Fitting a helical minibinder to a RelE/StbE family toxin

The target was a bacterial addiction module toxin of the RelE/StbE family. Its site posed a mixed chemical problem: long, positively charged side chains lay beside a few nonpolar ones and a loop with exposed backbone. A partner had to accommodate all three while paying the cost of stripping water from polar groups.

Target sequence: MPAKYLSTDKSVQKQLKKLPLHINEKVIKVLSVIQENPLSGVRLHGDLKNYYKFRVGDYRIIYKFDKTLSIVEILKVEHRQGVYR

Starting minibinder: EKKMSSEEKRREELIEQISSLVSEKGGQYSQIIDILRELSKGGQSKEEEEEDIRDIKQLVELMVANIAEILRLIAELEQ

The binder met this site with two helices, and each round tested one binder mutation on the best design so far. All structures and binding effects were computed rather than measured, and may be mistaken.

Round 1. For G27V, the prediction was a large rise in binding. Glycine in helix 1 had only grazed the target's V33, S40 and F54, whereas valine packed against all three and N37. It probably filled a partly nonpolar gap, and the binder's S23 also gained a hydrogen bond to target N37. G27V was kept.

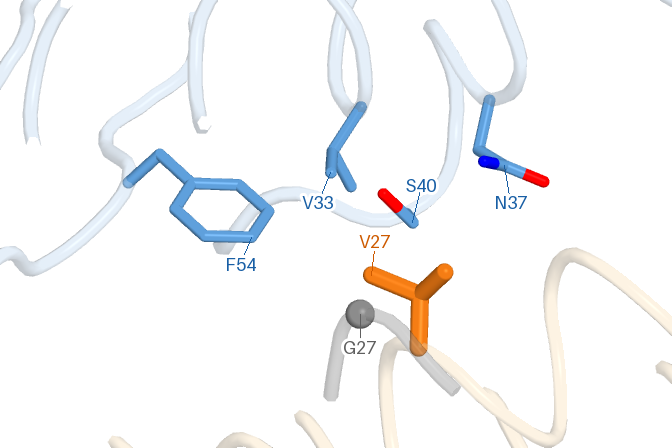
G27V beside target V33, N37, S40 and F54, with the old side chain gray, the new one orange and target residues blue. Each close-up shows one of several predicted models, with close polar atoms joined by dashes; the discussion ignores those that don't recur across predictions.

Round 2. The Q31Y variant was expected to bind less tightly than the best design so far. Glutamine in helix 1 had touched target F54 and hydrogen-bonded to the S40 backbone. Tyrosine reached target V42, F54 and R55, bonding to the R55 backbone instead, while the binder's I35 lost its packing on R55. The extra reach apparently did not repay those losses.

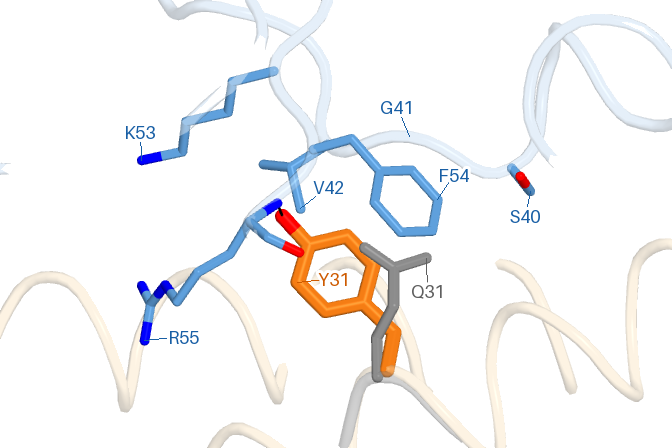
Q31Y beside target S40, V42, F54 and R55.

Round 3. In predicted binding, L62Q outperformed the best design so far. Leucine in helix 2 had scarcely reached the target's G41 and R43. Glutamine hydrogen-bonded to both backbones and packed against R43, although the binder's Q58 gave up its R43 contacts. An amide seemed better suited to exposed loop backbone than a hydrocarbon, and L62Q was carried forward.

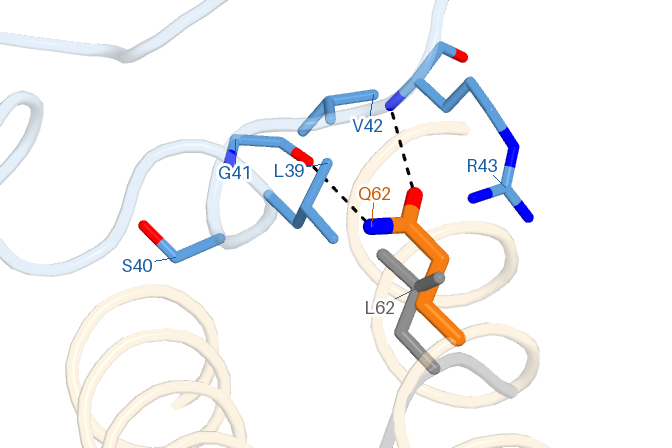
L62Q beside target G41, V42 and R43.

Round 4. The computed call for E12L was no real change in binding. Neither glutamate nor leucine at this helix 1 position made lasting contact with the target, so the interface had little way to register the swap. E12 stayed.

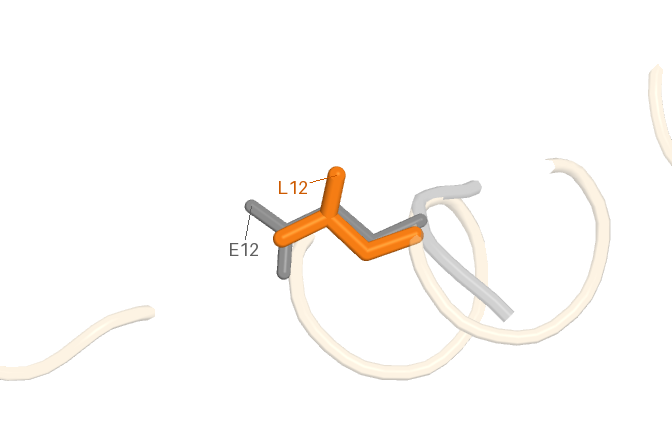
E12L, with no target residue near enough to draw.

Round 5. The D55Y variant was predicted to bind far less tightly than the best design so far. The binder's aspartate, in helix 2, had formed salt bridges with target K53 and R55 and packed against V42. The variant could not be placed reliably on the target, so its contacts were unknown. Losing the negative charge was a plausible cause.

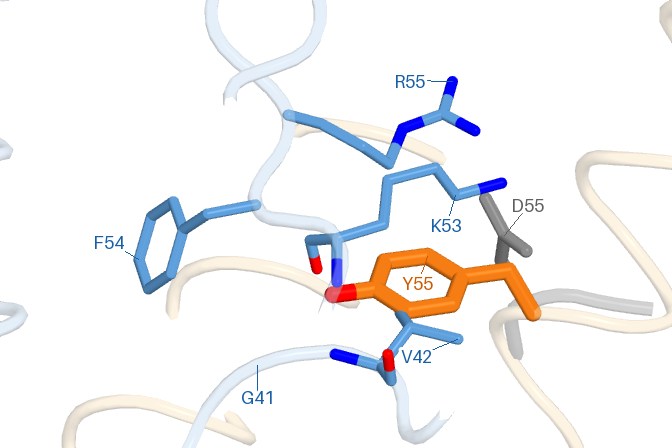
D55Y laid onto the earlier design's pose, beside target V42, K53 and R55.

Round 6. Modelled binding of D52G fell short of the best design so far. This helix 2 aspartate had bridged the target's R55 and R80, while glycine barely reached R55. The binder's E51 also lost its salt bridge to R80, suggesting that the neighboring acids worked as a network. Glycine may have loosened the helix too.

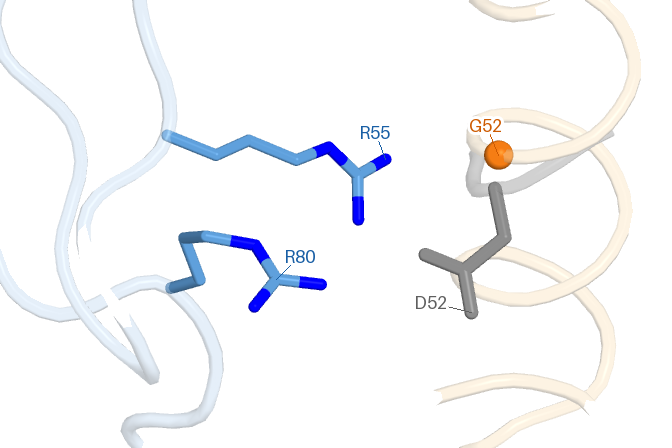
D52G beside target R55 and R80.

Round 7. For Q28M, the forecast was stronger binding. Both side chains packed against target S40 from helix 1, so the contacts did not explain the gain. Methionine may simply have been cheaper to shield from water than an amide. Q28M joined the earlier two mutations.

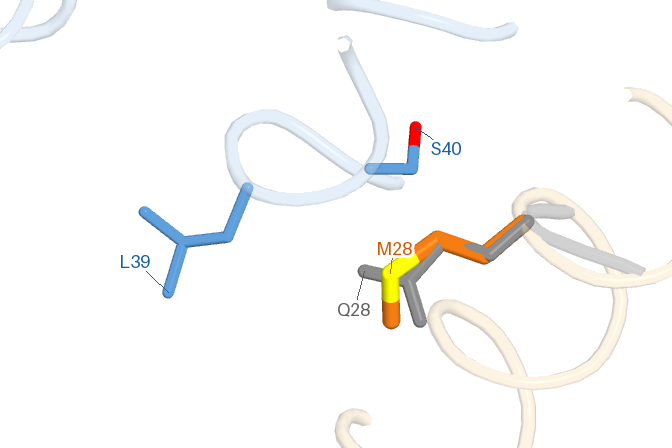
Q28M beside target L39 and S40.

Round 8. The D55M variant was expected to bind much more weakly than the best design so far. Methionine still touched target V42 and K53 but could not form aspartate's salt bridges to K53 and R55. The binder also lost E51's bridge to target R80 and I35's packing on R55. Together with tyrosine, this pointed to a need for negative charge here, though both replacements were also larger.

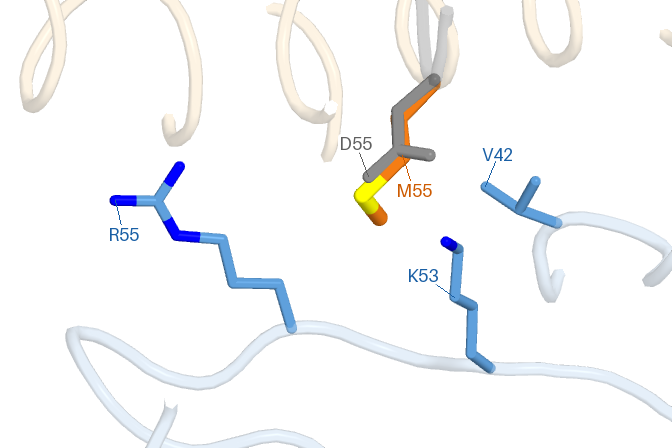
D55M beside target V42, K53 and R55.

Round 9. Predicted binding of E24N paralleled the best design so far. Glutamate in helix 1 had packed against target N37 and L39 and hydrogen-bonded to the L39 backbone. Asparagine kept that bond and added others to N37 and the S40 backbone, but no longer packed on L39. The trade appeared even, and E24 remained.

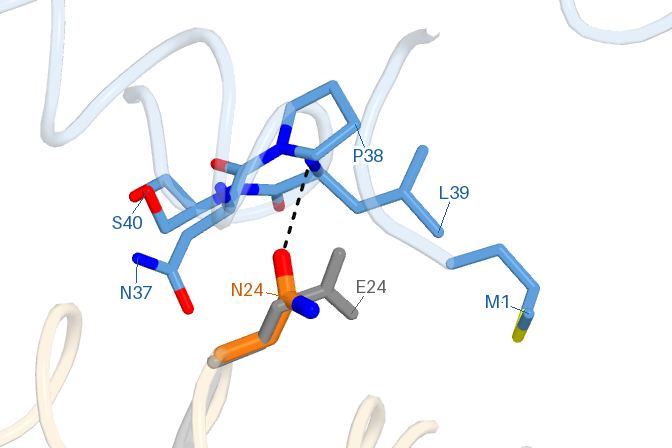
E24N beside target N37, L39 and S40.

Round 10. The computed effect of E38D on binding was flat. Glutamate in helix 1 had no persistent partner, while aspartate formed a salt bridge with target R55. That arginine already paired with the binder's D52 and D55, so a third acid perhaps had little to add. The mutation was dropped.

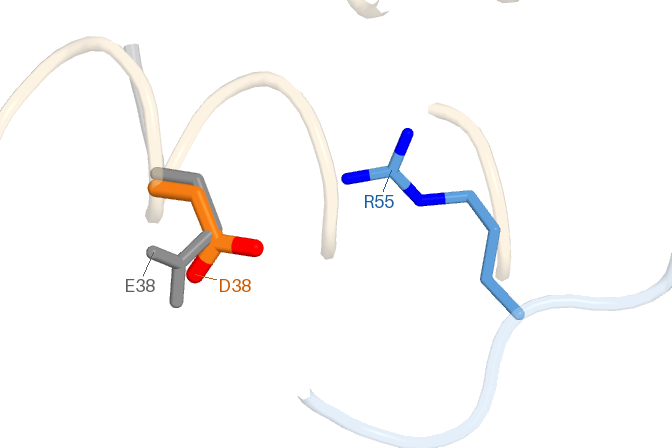
E38D beside target R55.

Round 11. The Q58T variant was predicted to bind about as well as the best design so far. Threonine preserved this helix 2 position's packing on target V42 but lost glutamine's hydrogen bond to H45. That bond was presumably worth little more than one to water. Q58 was retained.

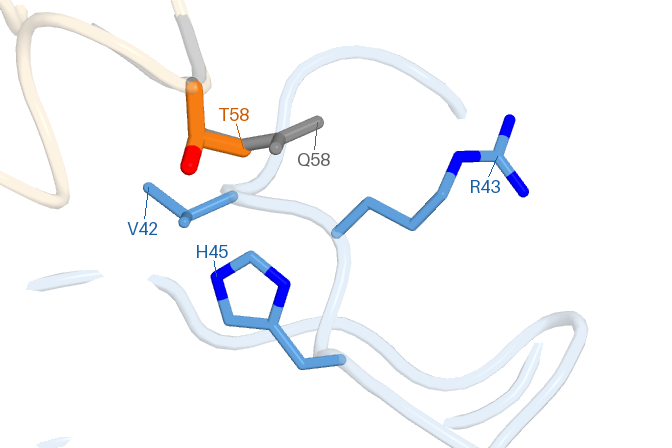
Q58T beside target V42, R43 and H45.

Round 12. In modelled binding, E16L matched the best design so far. Glutamate in helix 1 had only brushed target M1, and leucine packed against it. Chain ends are often mobile, which might explain why this nonpolar contact brought no clear benefit. E16 stayed.

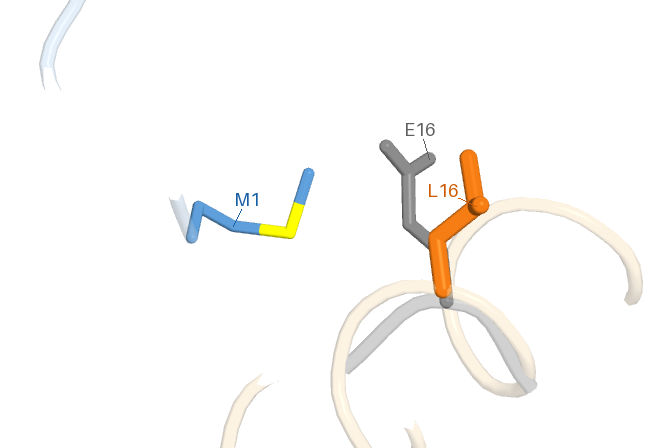
E16L beside target M1.

Round 13. For V27F, the prediction was weaker binding. Valine had packed against the target's V33, N37, S40 and F54, whereas phenylalanine kept only V33 and N37. Across glycine, valine and phenylalanine, the pattern suggested a shallow space that rewarded filling but suited a compact side chain better than a ring.

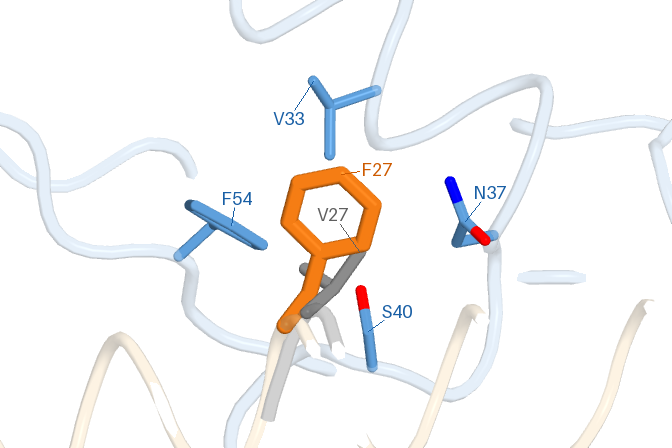
V27F beside target V33, N37, S40 and F54.

Round 14. The E48D variant was expected to bind as tightly as the best design so far. At this helix 2 position, both acids packed against target R80 and formed a salt bridge with it. The flexible arginine could probably accommodate either length. E48 was left in place.

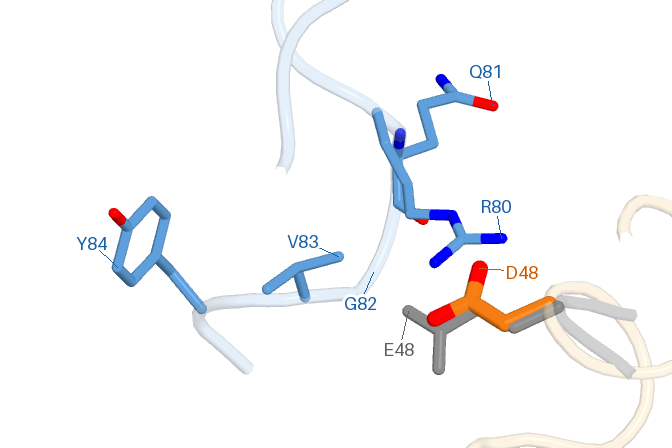
E48D beside target R80, Q81 and Y84.

Round 15. Computed binding of E51H underperformed the best design so far. Glutamate in helix 2 had formed salt bridges with target K53, R60 and R80. Histidine held no stable contact, and the binder's E48 stopped packing on R80. A mostly neutral ring was evidently a poor substitute for a carboxylate among three positive charges.

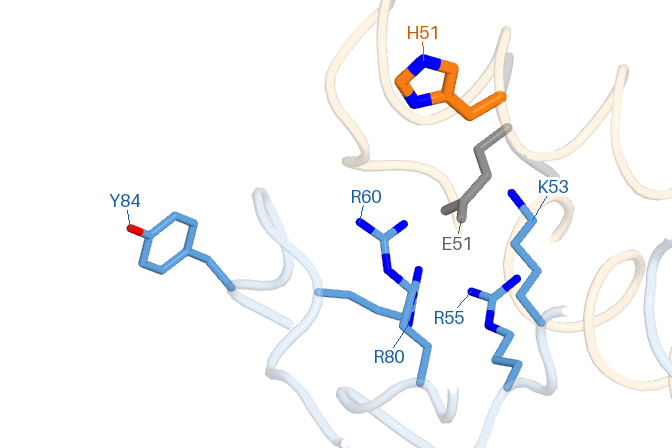
E51H beside target K53, R60 and R80.

Round 16. For I35D, predicted binding went down. Isoleucine in helix 1 had packed against target R55. Aspartate formed a salt bridge with that arginine, but the binder's D55 lost its own. The new acid seemed to compete with an established partner while giving up nonpolar packing, and I35 stayed.

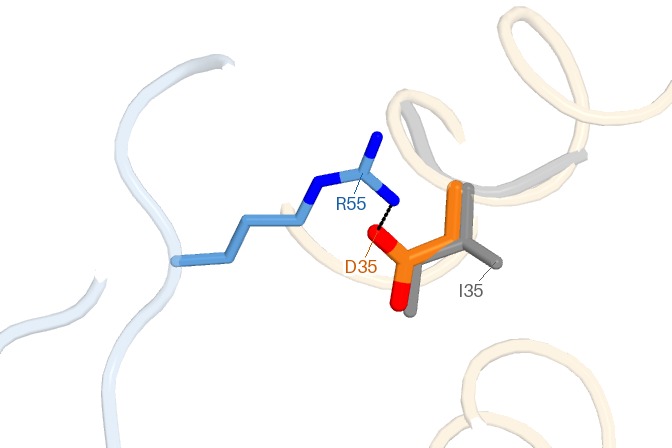
I35D beside target R55.

The best design overall combined G27V, L62Q and Q28M. It was predicted to bind far better than the start, with a confidently modelled interface.

Final minibinder: EKKMSSEEKRREELIEQISSLVSEKGVMYSQIIDILRELSKGGQSKEEEEEDIRDIKQLVEQMVANIAEILRLIAELEQ

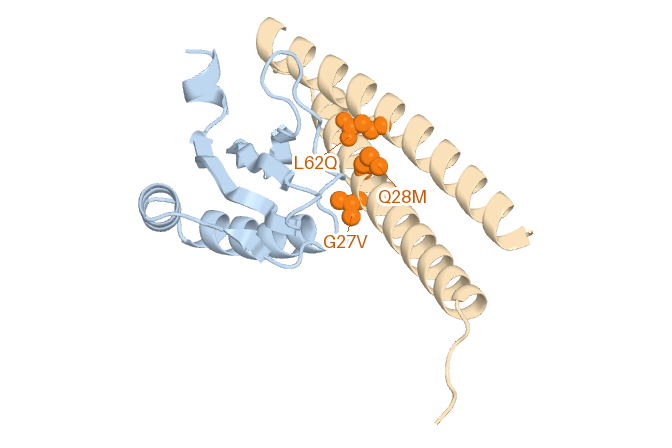
The final complex, with the target pale blue, the binder pale orange and side chains that differ from the start as orange spheres.

Against this target, the predictions favored a binder with an acidic helix 2. Its E51, D52 and D55 together engaged the target's K53, R55, R60 and R80, with either acid at binder position 48 also meeting R80. Further along, the binder's Q58 and L59 covered target V42, and an amide at position 62 suited the loop backbone.

On helix 1, the predictions favored compact valine at 27 against target V33 and F54, methionine at 28 against S40, glutamine at 31 for the S40 backbone, and isoleucine at 35 against R55. They argued against aromatic rings at binder positions 27 and 31, an aspartate at 35, and removing the charge at 51, 52 or 55, above all at 55. Extra contacts from binder positions 16, 24 and 38 brought no clear predicted gain.